Researcher: The target is a phosphopantetheine binding protein from the Terrabacteria group: MRDQTVVDVVFEEWRSALGAEHPAEDDDFFAAGGDSQLALQMVSRIERRLDIRFPLEVLFIEGTLGSVLNACEERVSA

The starting antibody Fv, numbered sequentially along each chain, is: VH: EVQLEQSGAELMKPGASVKISCKATGYSSTNSPTEWIKQRPGHSLEWIGEIEFHDGVAYYNEKVKGKVTFTADASSNTAYMQLSSLTSEDSAVYYCARYKNGQEYWGQGTTLTVSS VL: DIELTQSPATLSVTPGDSVSLSCRASQSVNILLHWYQQKSHESPRLLIKYASESESGIPSRFSGSGSGTDFTLSINSVETEDFGVYFCQQSYLKPYTFGGGTKLDIK

Modeller: Every structure and every effect on binding discussed here is computed, not measured.

Researcher: What happens to binding with H:Asn31→Thr + H:Glu52→Leu + L:Ser91→Ala + L:Tyr92→Phe, where H: and L: mark the binder's heavy and light chains?

Modeller: Predicted binding decreases, so the starting design remains the baseline. There, H:Asn31 hydrogen-bonds to the backbone of target Asp51, H:Glu52 forms a salt bridge with target Arg75, L:Ser91 grazes target Glu57, and L:Tyr92 rests on target Ile61. Leucine cannot keep that salt bridge, which may contribute, but the mutant has no reliable pose and no substitution can be singled out.

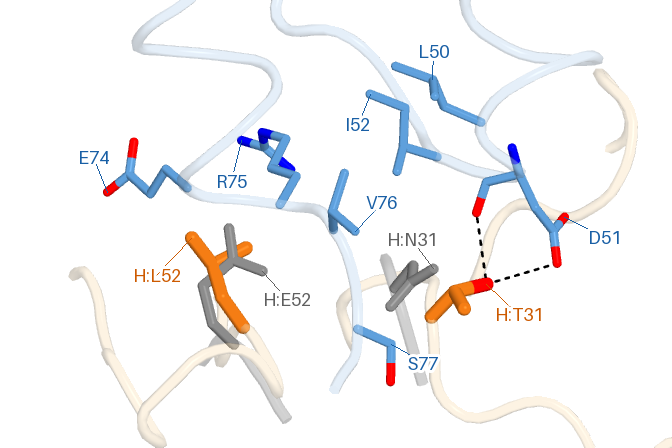
H:Asn31→Thr + H:Glu52→Leu near target Asp51, Ile52 and Arg75, with old side chains gray, new ones orange and target residues blue. Throughout, dashed lines are the polar contacts of just the one model drawn; only those that persist from model to model count as bonds in the text.

Researcher: Would L:Asn30→Gln make the binder better?

Modeller: Probably, yes; predicted binding improves, and this becomes the baseline. Both amides lie against target Phe60, though the longer glutamine may fit the ring better. Elsewhere, H:Thr30 gains a hydrogen bond to target Ser77.

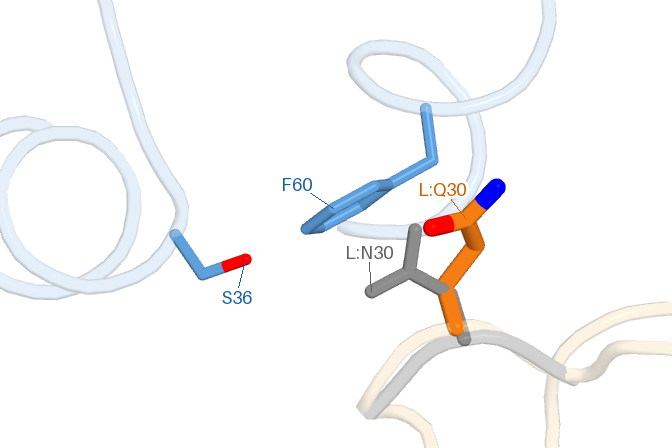
L:Asn30→Gln beside target Ser36 and Phe60.

Researcher: H:Glu35→Asp + H:Glu52→Lys + L:Gln30→Met + L:Ser91→Thr: good idea or bad idea for binding?

Modeller: Bad idea; predicted binding drops sharply. The mutant cannot be placed with confidence. One plausible cause is that H:Glu52 pairs with target Arg75, and lysine would turn that attraction into repulsion, but the other substitutions may share the blame.

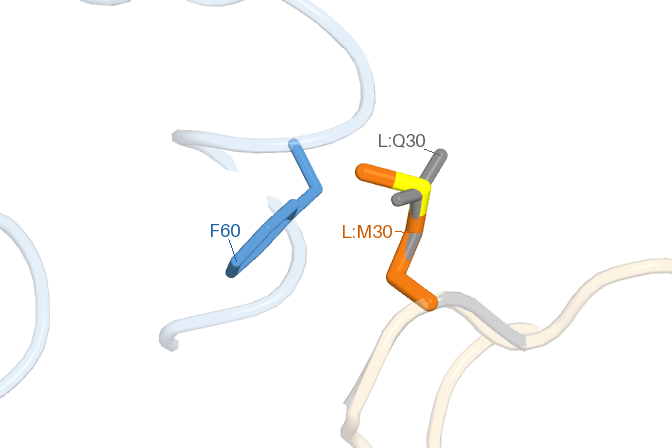
L:Gln30→Met near target Phe60, laid onto the baseline's pose.

Researcher: If H:Ser32→Tyr + H:Tyr99→Trp goes in, what happens to binding?

Modeller: Predicted binding increases, and both are carried forward. In CDR-H1, H:Ser32 only brushes target Arg53, whereas tyrosine lies along target Asp51, Ile52 and Arg53, hydrogen-bonding to the Asp51 side chain and the backbones of Asp51 and Ile52. In CDR-H3, H:Trp99 leans on target Arg53 as its predecessor does. The contacts point toward H:Tyr32, but neither substitution appears alone.

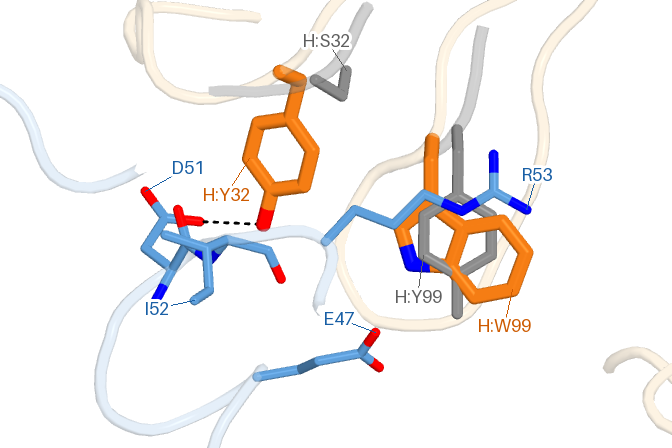
H:Ser32→Tyr + H:Tyr99→Trp with target Glu47, Asp51, Ile52 and Arg53.

Researcher: Would L:Leu32→Lys improve the binder?

Modeller: Probably not; it looks far worse in the prediction. This CDR-L1 leucine nestles against target Leu56, Glu57 and Phe60. Lysine yields no dependable pose, probably because burying a charge in this largely hydrophobic patch is costly, even with a glutamate nearby.

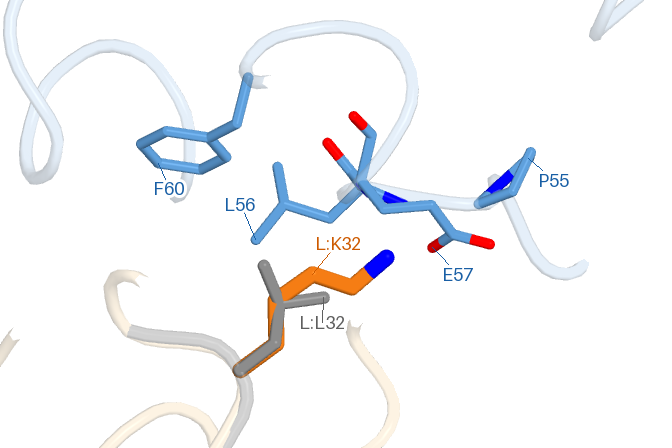
L:Leu32→Lys laid onto the baseline's pose, near target Leu56, Glu57 and Phe60.

Researcher: Is L:Tyr92→Phe on its own a good idea or a bad one?

Modeller: Good idea; predicted affinity rises, and it joins the baseline. This CDR-L3 ring keeps its contact with target Ile61 and adds one with target Glu57. Shedding the hydroxyl may let it settle more comfortably beside the nonpolar isoleucine.

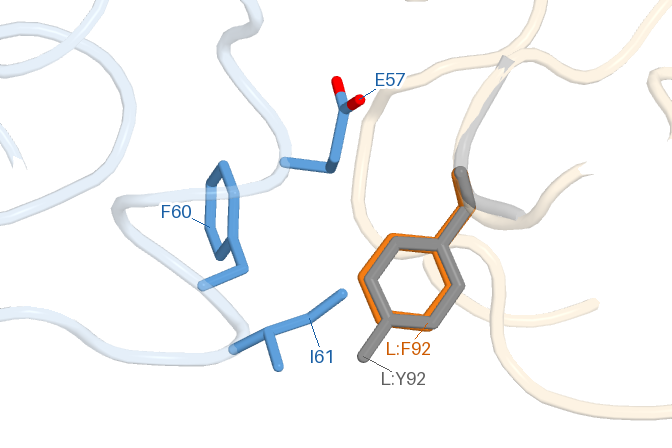
L:Tyr92→Phe beside target Glu57, Phe60 and Ile61.

Researcher: What does H:Asn31→Ser do to binding?

Modeller: Computed binding decreases. The asparagine hydrogen-bonds to the backbone of target Asp51 and to both backbone and side chain of target Ser77. Serine still touches target Ile52 but trades those bonds for one to the target Arg75 backbone, and H:Thr30 loses its bond to target Ser77. Serine seems too short to bridge the two target loops.

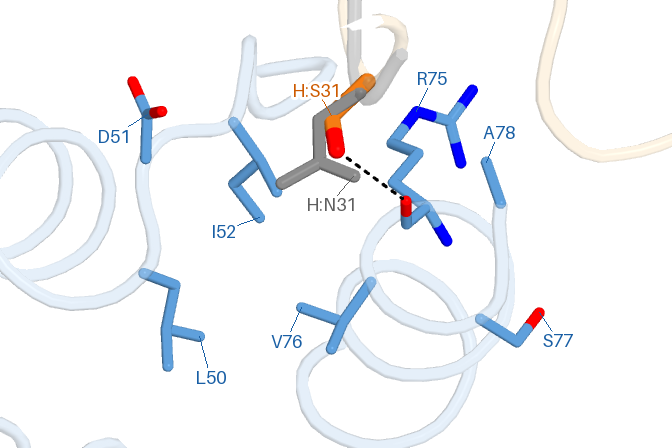
H:Asn31→Ser among target Asp51, Ile52, Arg75 and Ser77.

Researcher: Would H:Ser29→Asn make the binder better?

Modeller: Probably not; predicted binding looks about unchanged, so serine stays. Asparagine turns a glancing contact with target Asp51 into a hydrogen bond, which may only repay the cost of displacing water.

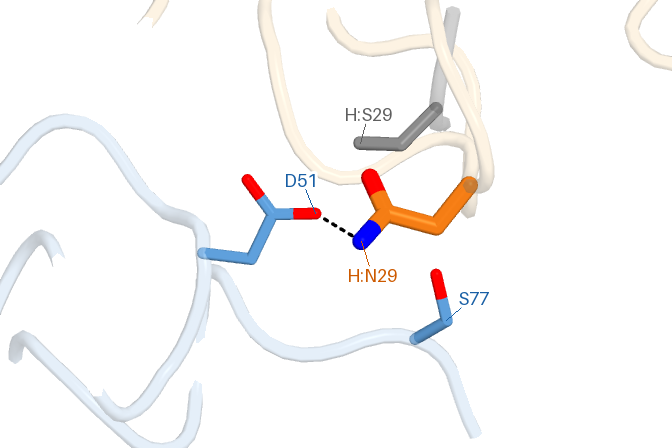
H:Ser29→Asn near target Asp51 and Ser77.

Researcher: H:Tyr27→Arg + H:Ser29→Tyr: good or bad for binding?

Modeller: Bad; modelled binding drops. Neither residue at H:27 holds the target steadily, and H:Tyr29 lacks even serine's faint contact with target Asp51. Meanwhile H:Thr30 and H:Asn31 lose their hydrogen bonds to target Ser77, suggesting that CDR-H1 shifts.

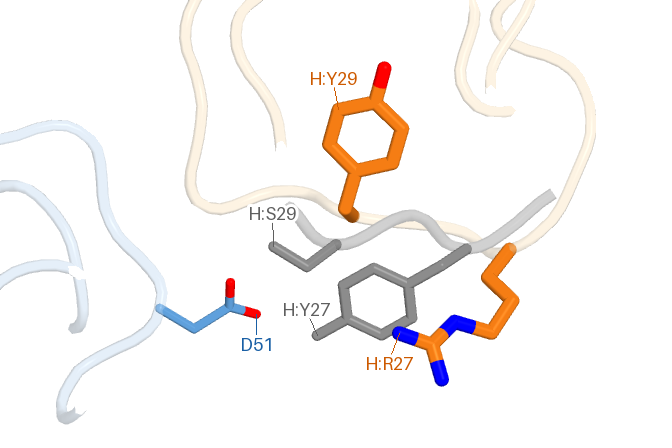
H:Tyr27→Arg + H:Ser29→Tyr with target Asp51.

Researcher: What happens with H:Asn31→Tyr + H:Tyr32→Trp + H:Trp99→Glu + L:Gln30→Ile?

Modeller: Predicted binding decreases greatly, and no trustworthy pose emerges. The baseline uses H:Asn31 and H:Tyr32 to hydrogen-bond with target Asp51, H:Trp99 to cover target Arg53, and L:Gln30 to touch target Phe60. Bulkier rings may crowd the CDR-H1 bonds, but the effects cannot be separated.

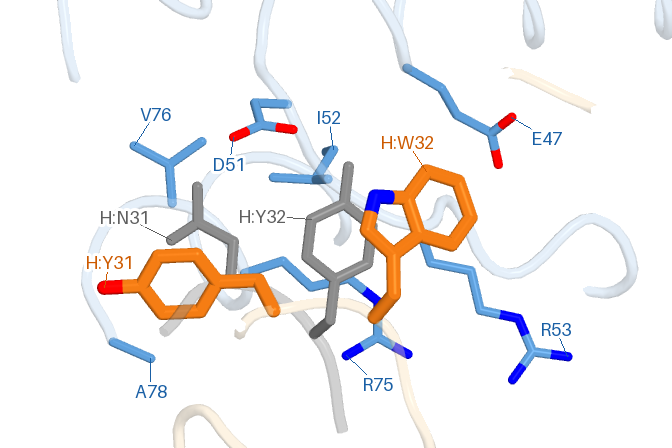
H:Asn31→Tyr + H:Tyr32→Trp near target Asp51, Ile52, Arg53 and Arg75.

Researcher: Would L:Gln30→Lys + L:Leu33→Phe help?

Modeller: Probably not; the prediction looks worse. Lysine still meets target Phe60, and L:33 makes no lasting contact either way. H:Asn31 gains contact with target Arg75, but H:Thr30 loses its bond to target Ser77 and L:Ile31 leaves target Leu56. The larger phenylalanine might reshape CDR-L1, or the charge might be unwelcome there.

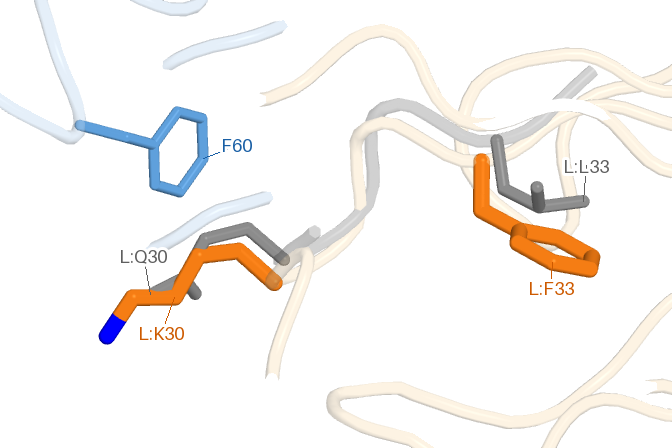
L:Gln30→Lys + L:Leu33→Phe with target Phe60.

Researcher: L:Tyr50→Arg: good idea or bad idea?

Modeller: Bad idea; expected binding falls steeply. This CDR-L2 tyrosine sits against target Leu40 and Leu56, while the mutant's placement is uncertain. A flexible, charged arginine is presumably a poor replacement for a flat ring on those leucines.

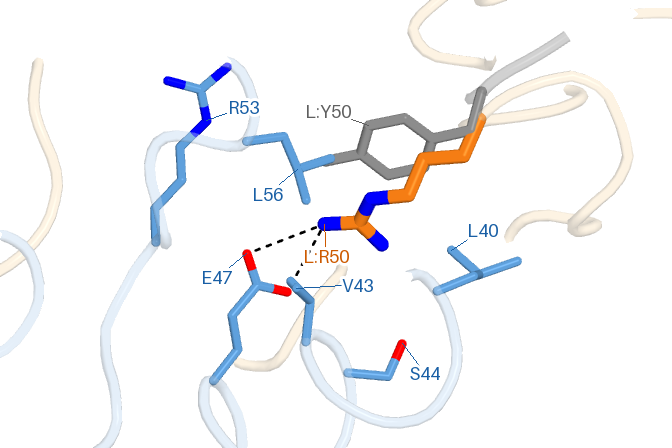
L:Tyr50→Arg near target Leu40, Glu47, Arg53 and Leu56.

Researcher: What happens to binding with L:Ser91→Thr alone?

Modeller: Predicted binding stays about level, and the baseline keeps serine. Either residue only skims target Glu57, so the extra methyl group apparently has little to engage.

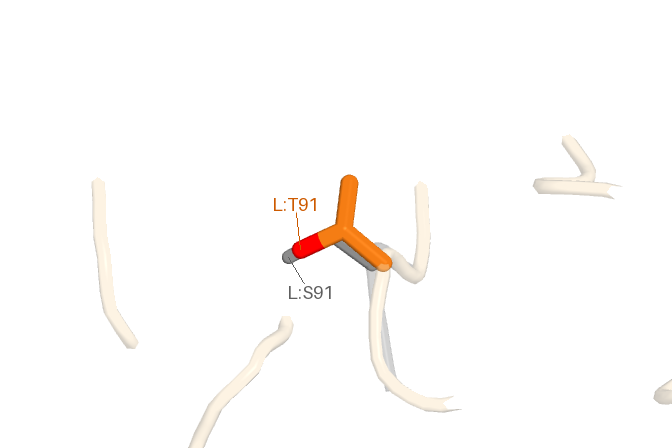
L:Ser91→Thr, with no target residue close enough to draw.

Researcher: Would H:Tyr32→Arg + H:Trp99→Arg make a better binder?

Modeller: Probably not; computed binding looks much worse. Both rings lie against target Arg53, and H:Tyr32 also hydrogen-bonds to target Asp51. Without a credible mutant pose, the likely explanation is lost aromatic packing plus repulsion from the target's arginine.

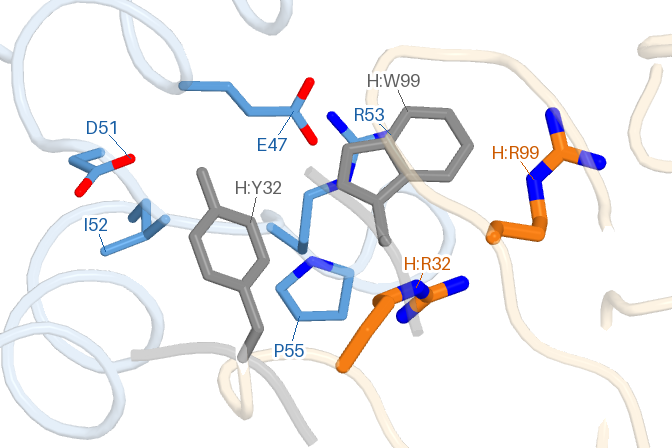
H:Tyr32→Arg + H:Trp99→Arg near target Glu47, Asp51 and Arg53.

Researcher: H:Phe53→Ile + H:Val57→Lys + H:Trp99→Tyr + H:Lys100→Tyr: good or bad for binding?

Modeller: Good; predicted affinity rises, and all four enter the baseline. In CDR-H2, H:Lys57 forms a salt bridge with target Glu74 where valine has no stable contact, while H:53 stays disengaged. H:Tyr99 maintains the packing against target Arg53, and H:Tyr100 gives up lysine's salt bridge with target Asp51, scarcely reaching it.

Elsewhere, H:His54 gains contact with target Ser77 and L:Tyr96 hydrogen-bonds to target Glu57, while H:Thr30 lets go of target Ser77 and L:Ile31 of target Leu56. The new salt bridge is a plausible contributor, but the gain belongs to the set.

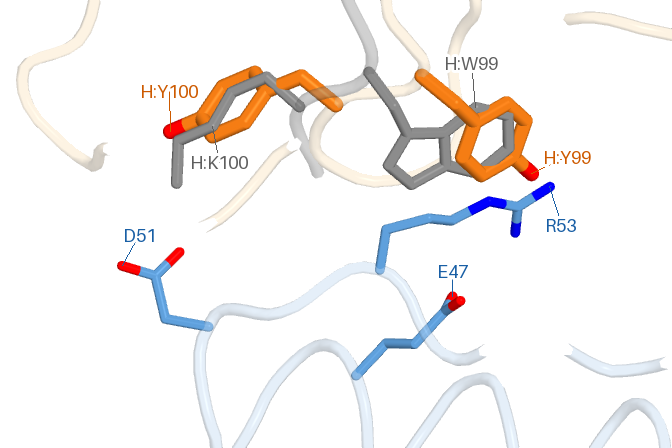
H:Trp99→Tyr + H:Lys100→Tyr beside target Glu47, Asp51 and Arg53.

Researcher: How does binding respond to H:Lys57→Glu + L:Gln30→Ser?

Modeller: It is predicted to decrease sharply. The salt bridge to target Glu74 disappears, and H:His54 loses both its bond to that residue's backbone and its contact with target Ser77. L:Ser30 still touches target Phe60. Repulsion between the glutamates could explain this, though the serine may also matter.

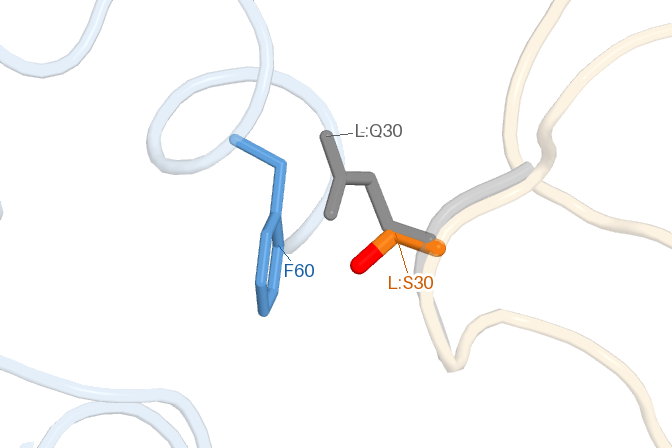
L:Gln30→Ser beside target Phe60.

Researcher: Would H:Ser29→Ala improve the binder?

Modeller: Probably not; modelled binding looks far worse. In the current baseline, this serine hydrogen-bonds to target Asp51, and alanine has no hydroxyl to offer. H:Tyr32 also loses its bond to the target Ile52 backbone, H:His54 its contact with target Ser77, and L:Tyr96 its bond to target Glu57. A small polar residue here may help seat the wider interface, consistent with asparagine being tolerated earlier.

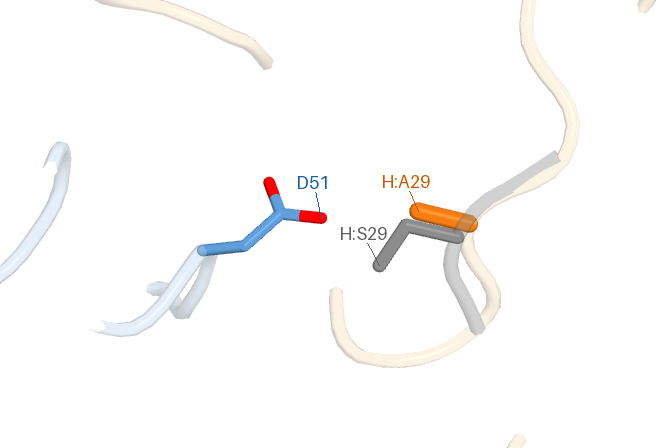
H:Ser29→Ala near target Asp51.

Researcher: H:Asn31→Val: good idea or bad idea?

Modeller: Bad idea; predicted binding drops heavily, with no convincing pose. Valine's branched, nonpolar side chain cannot reproduce asparagine's hydrogen bonds to target Asp51 and Ser77. Their loss would also fit the poorer mutants containing serine, threonine or tyrosine here.

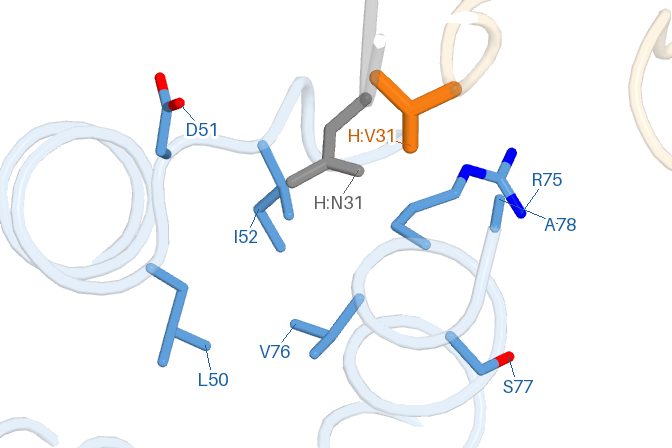
H:Asn31→Val among target Asp51, Ile52, Arg75 and Ser77.

Researcher: Which design comes out best overall?

Modeller: The one carrying H:Ser32→Tyr + H:Phe53→Ile + H:Val57→Lys + H:Lys100→Tyr + L:Asn30→Gln + L:Tyr92→Phe, with H:99 back at its original tyrosine. It is predicted to bind far better than the start, and its interface is modelled with confidence.

Its sequence is: VH: EVQLEQSGAELMKPGASVKISCKATGYSSTNYPTEWIKQRPGHSLEWIGEIEIHDGKAYYNEKVKGKVTFTADASSNTAYMQLSSLTSEDSAVYYCARYYNGQEYWGQGTTLTVSS VL: DIELTQSPATLSVTPGDSVSLSCRASQSVQILLHWYQQKSHESPRLLIKYASESESGIPSRFSGSGSGTDFTLSINSVETEDFGVYFCQQSFLKPYTFGGGTKLDIK

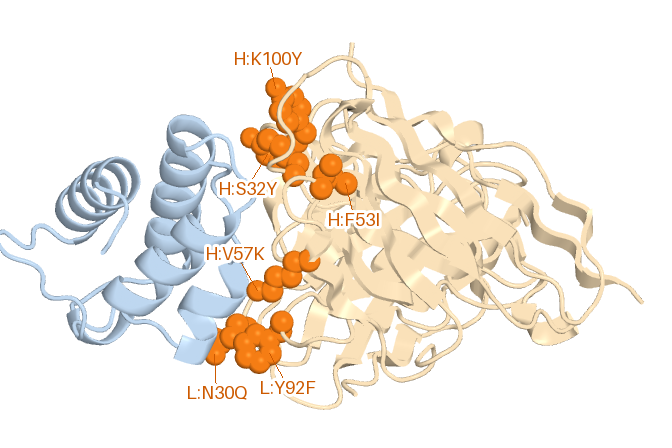
The whole final complex, with the target pale blue, the binder pale orange and side chains that differ from the start as orange spheres.

Researcher: What does this target want from a binder?

Modeller: On the heavy chain, the predictions favor compact hydrogen-bonding residues: H:Ser29 at target Asp51, and H:Asn31 bridging target Asp51 and Ser77. They favor aromatic rings against target Arg53, with tyrosine at H:32 and tyrosine or tryptophan at H:99. They also favor complementary charges, H:Glu52 for target Arg75 and H:Lys57 for target Glu74, although the evidence for these rings and charges comes from combined substitutions.

On the light chain, they favor hydrophobic and aromatic packing: L:Ile31, L:Leu32, L:Tyr50 and L:Phe92 cover target Leu40, Leu56, Phe60 and Ile61. Alongside them, L:Gln30 meets target Phe60 and L:Tyr96 hydrogen-bonds to target Glu57.

The predictions argue against positive charges at L:32, at L:50 or in place of the rings on target Arg53, against reversing the CDR-H2 charges, and against stripping the hydrogen-bonding groups from H:29 and H:31.